# Designing a nanobody against a replication protein A C-terminal domain-containing protein

The target is a replication protein A C-terminal domain-containing protein from Campylobacterota, possibly just one domain of it. The binding site is mostly helical, with neighbouring strands and loops.

Target sequence: MKSSLKNKRNNSAAKSTARKPLSKDKQIDLTPKNEVKEMFINWFKKNNNIGQIMTKQDVVQNILTKLNAKQDDALEEAMNELKKDGLFEIKEDGVTLVLTKIC

Starting nanobody: DVQLVESGGGLVQPGGSLRLSCAASGFTFSSYLMGWFRQAPGKEREFIGAIDEDGGTTYYEVSEKGRFTISRDNSKNTLYLQMNSLRPEDTAVYYCAARNFSSSGEFKQYWGQGTLVTVSS

Predicted complex (target, then binder):
Amino acid sequence: MKSSLKNKRNNSAAKSTARKPLSKDKQIDLTPKNEVKEMFINWFKKNNNIGQIMTKQDVVQNILTKLNAKQDDALEEAMNELKKDGLFEIKEDGVTLVLTKIC
Amino acid sequence: DVQLVESGGGLVQPGGSLRLSCAASGFTFSSYLMGWFRQAPGKEREFIGAIDEDGGTTYYEVSEKGRFTISRDNSKNTLYLQMNSLRPEDTAVYYCAARNFSSSGEFKQYWGQGTLVTVSS
């Protein structure tokens, strides 16, 4: 969240006050999210058949129990990206996944 | 508003027992896989175990099997963790979490604020 987003004063803040970003700004570490995505992909690659089911027990035992804290924090985004990319759909129980694209 | 509120933490001597509770509100508790986690000082948060929606199946990290028991009471919207044979290494903040992949395709995850357990002689 950048403070510059809130500070629009009616000062001739025009060009004369431009300042260079000094460096590395905010840096989002995507490694944990990508690692979680790969764990799901690798699990499905074992059979890699459309319609393959990852049961609730499979998800818990193969993914959820193995995540470190950074991966846990990225789990929501990783799962939602995989679904948006069409890898799987989620069954009515809210945990069971069904493969919808060969990976 | 979704809330998960842990309670039951405190100071306990090695070898003692403690039962933690996690009271849930603001969502359909019986539709969520529930889990317990802990974070010791200076360490990453780690998984302890989980219990499915109807309480029929529990999952434990291998190293914790046998000392800790997870249960839930869906009529009271409450998750429990019974901890026995406590050791100083169990000193941590204990968190509950609720997880569900809704039929709308969005993963939902909620965390409690934690309850401190201190095991010290």

All structures are computed, and so is every verdict on whether a mutation helps, harms or leaves binding alone. Numbering runs sequentially along each chain, not by an antibody scheme. Each variant is built on the current lead, initially the starting nanobody. Mutated residues always belong to the binder, and the partners they touch to the target.

## CDR2 and the start of CDR3

Problem: In CDR2, Y59 rests on target Q57 and V60. In CDR3, F101 contacts M79, I90, G94 and V95 and shares a backbone hydrogen bond with G94. What does Y59→N + F101→E do?

Solution: The model finds this variant less likely to bind and cannot place it reliably. A charge among largely nonpolar partners is a plausible cause.

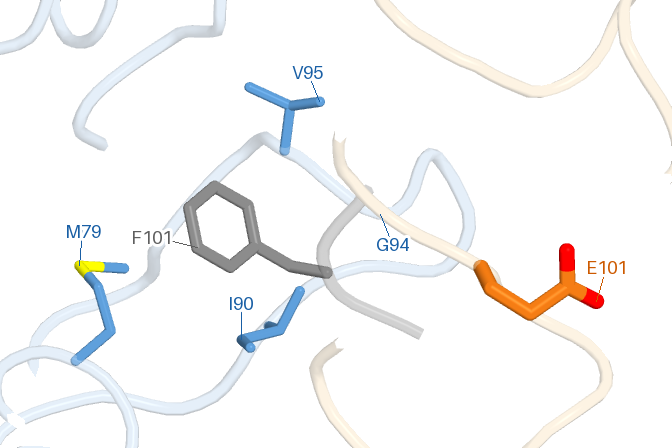
F101→E laid onto the earlier pose, with the old side chain gray, the new one orange, and target M79, I90, G94 and V95 blue. These views use one predicted model apiece and draw its polar contacts as dashes; some don't hold up in repeat predictions, and the text doesn't count them.

Problem: With the same contacts at stake, how does Y59→F + F101→S fare?

Solution: Binding is predicted to be less likely, and no clear pose emerges. Serine is probably too small and polar to replace the ring.

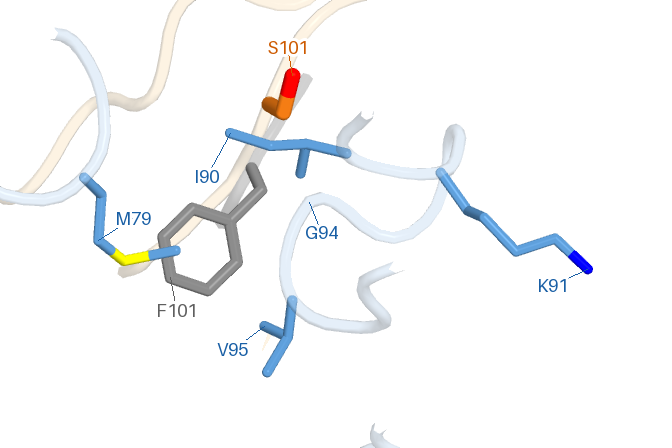
F101→S beside target M79, I90, G94 and V95.

Problem: Binder R99 touches L64 and forms a salt bridge with D72. What about Y59→F + R99→H?

Solution: The modelled chance of binding is about the same, so the current lead stays. F59 keeps tyrosine's partners, suggesting the hydroxyl is dispensable. H99 only grazes L64 and L75, but new contacts in a shifted pose may compensate.

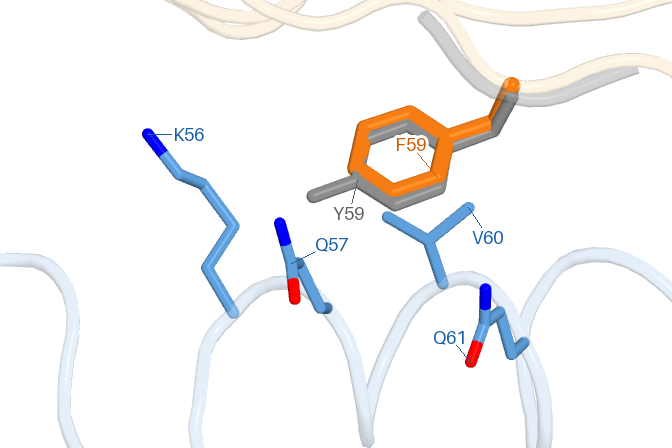
Y59→F beside target Q57, V60 and Q61.

## Along the CDR3 loop

Problem: Binder S102 has no steady partner, and G105 only brushes N80, K83 and I90. What follows from S102→W + G105→E?

Solution: This variant is more likely to bind, by the model, and becomes the current lead. The pose shifts, W102 meets K56, V59, G94, V95 and L97, and E105 makes a backbone hydrogen bond with K83. Burying nonpolar surface under tryptophan probably helps, though either mutation could contribute.

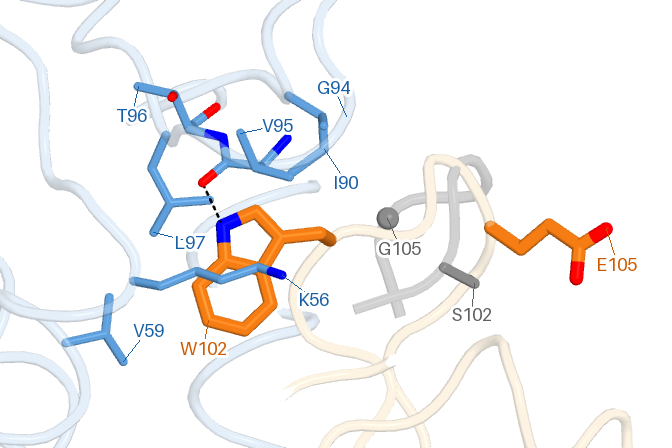
S102→W + G105→E near target K56, V59, V95 and L97, with the old binder laid onto the new pose.

Problem: Binder W102 now covers that patch, while K108 skims E76. How does W102→S + K108→L compare?

Solution: The model makes binding far less likely and finds no dependable pose. Losing the large ring is a reasonable suspect.

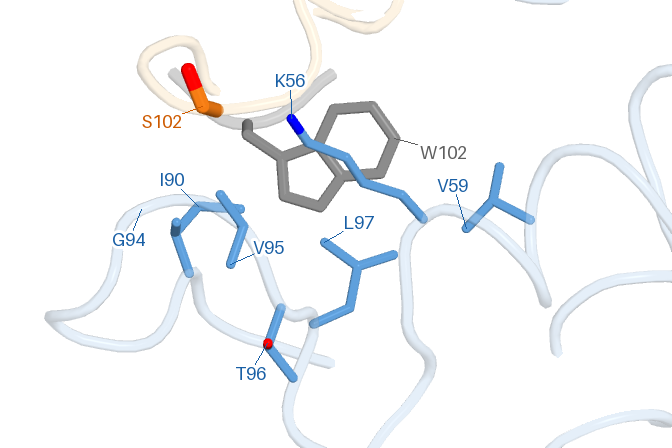
W102→S laid onto the earlier pose, near target K56, V59, V95 and L97.

Problem: E105→S + K108→L alters the residues at target K83 and E76. What happens?

Solution: Predicted binding becomes less likely. The pose moves, both new residues touch their partners only lightly, and binder R99 and E106 lose L75 and N80, respectively. The loop may be seated less well.

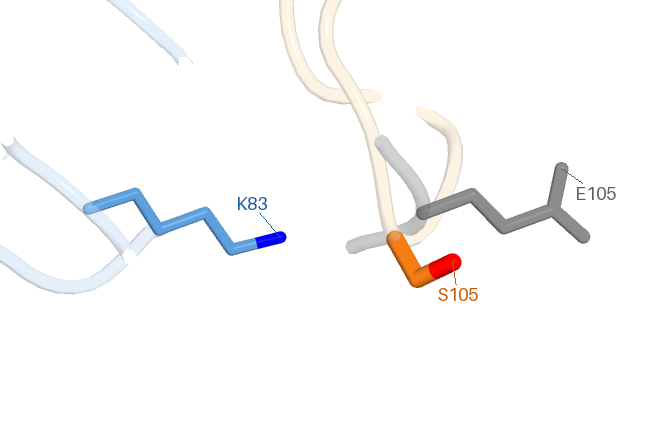
E105→S beside target K83.

Problem: Binder E106 lies against N80, with K108 near E76. What does E106→G + K108→L bring?

Solution: The variant is far less likely to bind, by the model. Without a trustworthy pose, contacts cannot explain why.

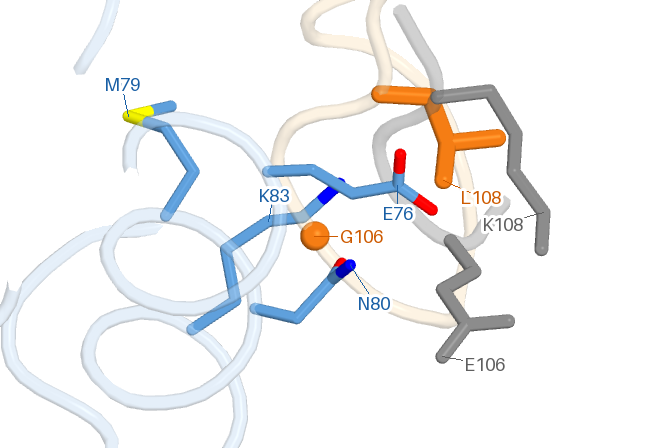
E106→G + K108→L laid onto the earlier pose, near target E76, M79, N80 and K83.

Problem: W102→S + E105→S replaces both the ring on the V95 patch and the residue bonded to K83. What is the result?

Solution: The computed chance of binding falls. In a shifted pose, both serines form backbone hydrogen bonds with K83, while binder F101 trades L64 for I90. These bonds apparently cannot replace tryptophan's broad packing.

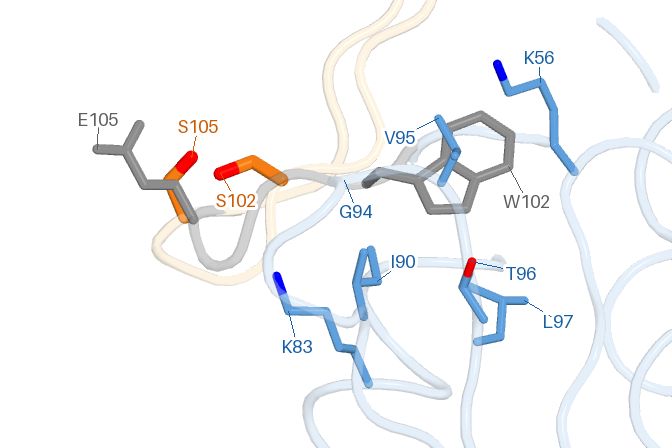
W102→S + E105→S near target K56, K83, I90 and V95.

Problem: Binder R99 pairs with D72 and touches L75, while K108 still skims E76. How does R99→F + K108→L fare?

Solution: The model rates it more likely to bind, making it the current lead. F99 rests on L75, and L108 hardly engages E76. As the pose shifts, binder L33 gains V60, F47 gains L64 and Q109 packs against E76, though F101, E105 and E106 each lose a contact. Phenylalanine may suit this leucine-lined spot better than arginine, but its effect is not isolated.

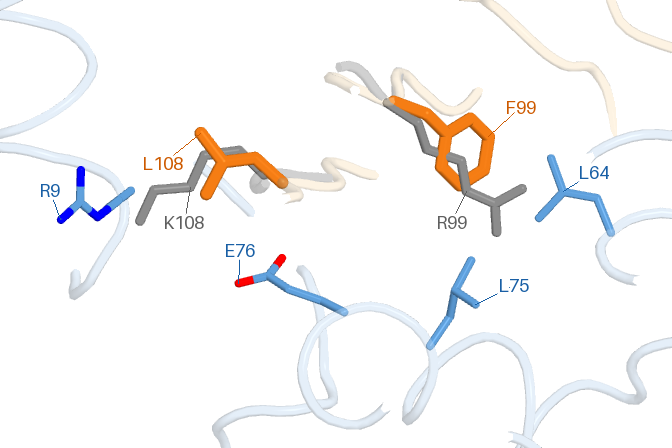
R99→F + K108→L near target L64, L75 and E76, with the old binder laid onto the new pose.

Problem: Binder F99 sits on L75, and F101 now on K56, V59 and V95. What does F99→K + F101→L do?

Solution: Binding becomes far less likely in the model, with no reliable pose. Trading two rings for a charge and a smaller side chain probably disrupts nonpolar packing.

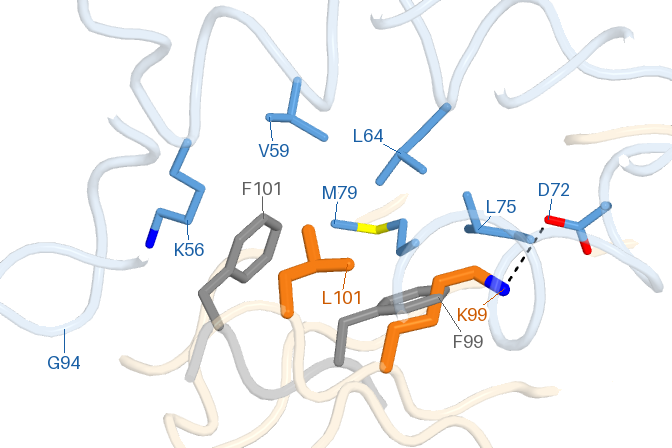
F99→K + F101→L near target K56, V59, L64 and L75.

## CDR2 and CDR3 across the site

Problem: In CDR2, D52 just reaches K56, while in CDR3, E106 now lies close to the similarly charged target E76. What about D52→W + E106→G?

Solution: This variant is predicted to be more likely to bind and takes over as the current lead. W52 spreads across K56, Q57 and V60, while G106 only brushes N80. Added packing and relief of repulsion may both help. E106→G appeared earlier in a losing pair, so context probably matters.

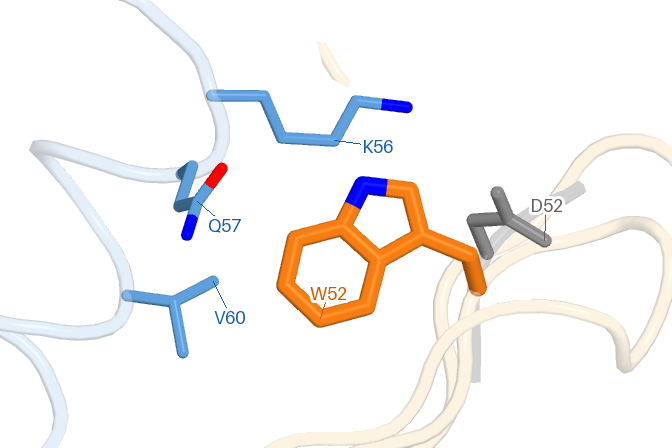
D52→W beside target K56, Q57 and V60.

Problem: Binder F99 touches L64 and L75, and Q109 hydrogen-bonds with D72 and E76. What follows from F99→A + Q109→R?

Solution: The modelled likelihood of binding drops sharply. R109 forms a salt bridge with D72, but A99 has no steady partner, and the shifted pose loses packing at L64, V60 and K83. Alanine probably leaves a gap.

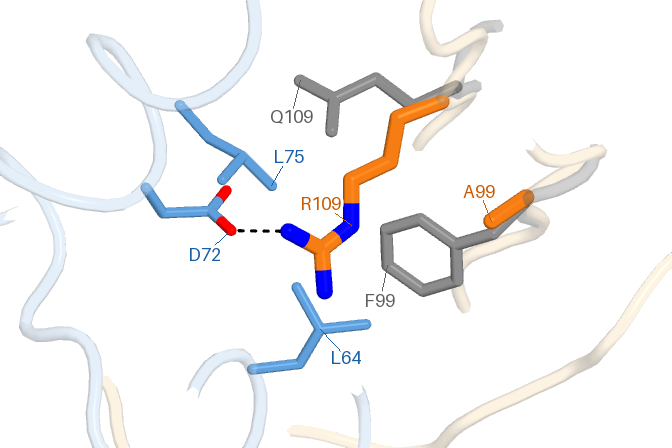
F99→A + Q109→R near target L64, D72 and L75, with the old binder laid onto the new pose.

Problem: Binder E53 forms a salt bridge with K56, and F99 lies against the leucines. How does E53→F + F99→Y compare?

Solution: By the model, it is far less likely to bind, and its pose is uncertain. The lost charge pair, a buried hydroxyl or both could be responsible.

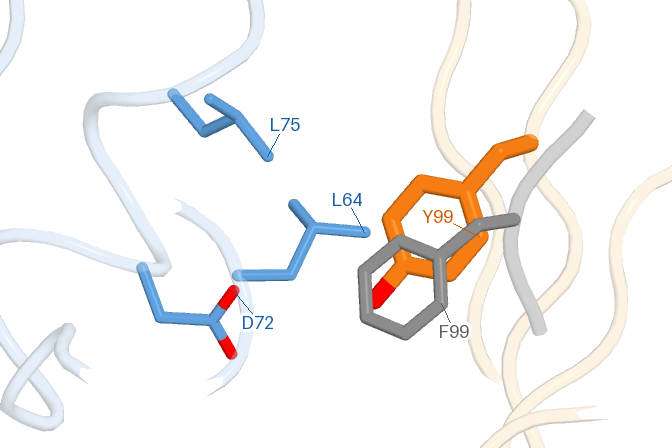
F99→Y beside target L64, D72 and L75.

Problem: Binder Y59 touches V60 and Q61, while W102 now nestles among M79, N80, K83, F88, I90, V95 and L97. What does Y59→H + W102→Y do?

Solution: The prediction is that binding is far less likely. H59 keeps the same partners, but the pose shifts and Y102 lies on I90, E92 and G94. Tyrosine may not fill tryptophan's pocket.

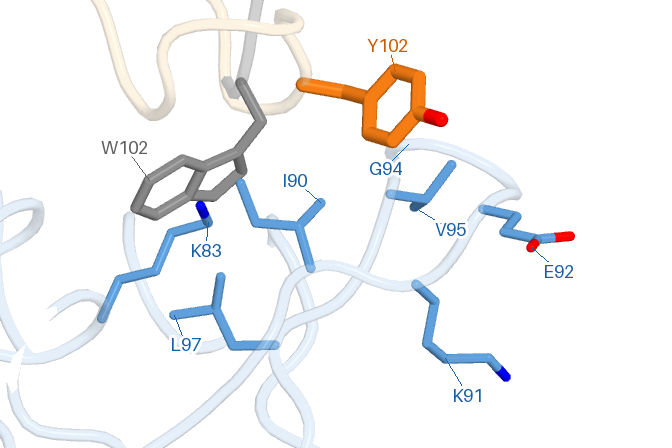
W102→Y near target K83, I90, E92 and G94.

Problem: Binder W52 covers K56, Q57 and V60, and Q109 bonds with D72 and E76. What happens with W52→D + Q109→T?

Solution: The model judges the variant less likely to bind. T109 hydrogen-bonds with K20 and E76, but D52 scarcely reaches K56. Lost packing probably outweighs the new bonds.

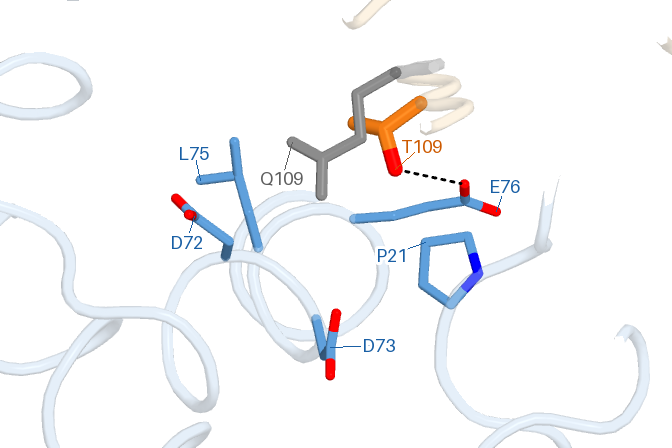
Q109→T near target D72, D73, L75 and E76.

Problem: Y59→R + Q109→R changes the ring on V60 and Q61 and the amide at D72 and E76. How does it fare?

Solution: Its computed chance of binding is far lower. R109 adds a salt bridge with D72, but the pose moves: R59 misses V60, binder W102 loses V95 and W111 loses D72. The charge pair seems a poor exchange for that packing.

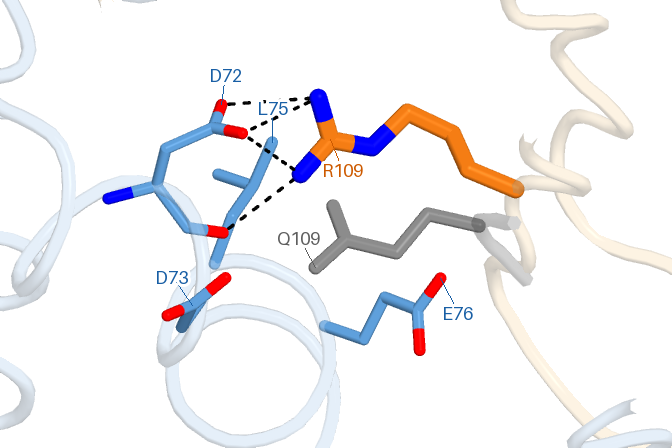
Q109→R beside target D72, D73, L75 and E76.

Problem: Binder W102 occupies its pocket, and G106 grazes N80. What does W102→L + G106→E bring?

Solution: Binding is less likely, by the model. In a shifted pose, E106 meets N80 and the loop gains backbone hydrogen bonds with K83, but L102 only skims K56 and E92. Leucine is probably too small to anchor there.

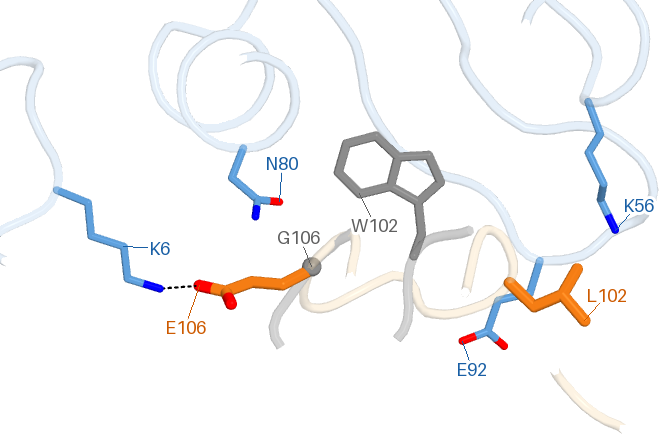
W102→L + G106→E near target K56, N80 and E92, with the old binder laid onto the new pose.

## The whole interface

The best design carries D52→W + R99→F + S102→W + G105→E + E106→G + K108→L. The model finds it far more likely to bind than the start and places it confidently.

Final sequence: DVQLVESGGGLVQPGGSLRLSCAASGFTFSSYLMGWFRQAPGKEREFIGAIWEDGGTTYYEVSEKGRFTISRDNSKNTLYLQMNSLRPEDTAVYYCAAFNFWSSEGFLQYWGQGTLVTVSS

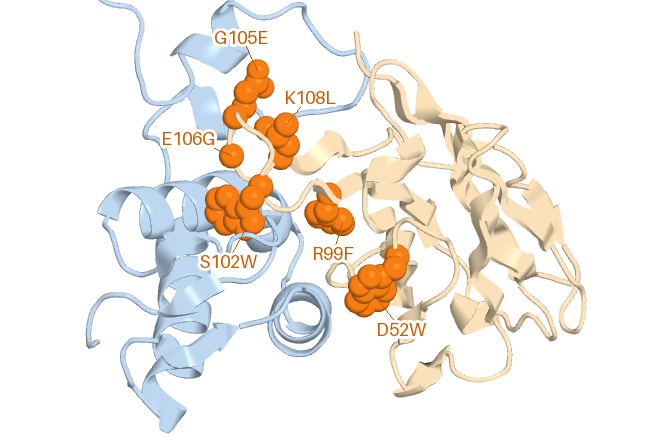
The final complex, with the target pale blue, the binder pale orange and the mutated side chains as orange spheres.

The predictions favor large aromatic side chains on this target's nonpolar patches: binder W102 among M79, F88, I90 and L97, F99 on L64 and L75, F101 on V59 and V95, and W52 and Y59 around V60. The binder's unmutated F47 and F107 add packing, while its E53, R45 and Q109 supply polar contacts with target K56, D72, D73 and E76.

Because mutations came in pairs, lessons about single positions remain inferences. The predictions argue against shrinking the rings at binder positions 52, 99, 101 and 102, or giving up packing to gain a salt bridge or hydrogen bond.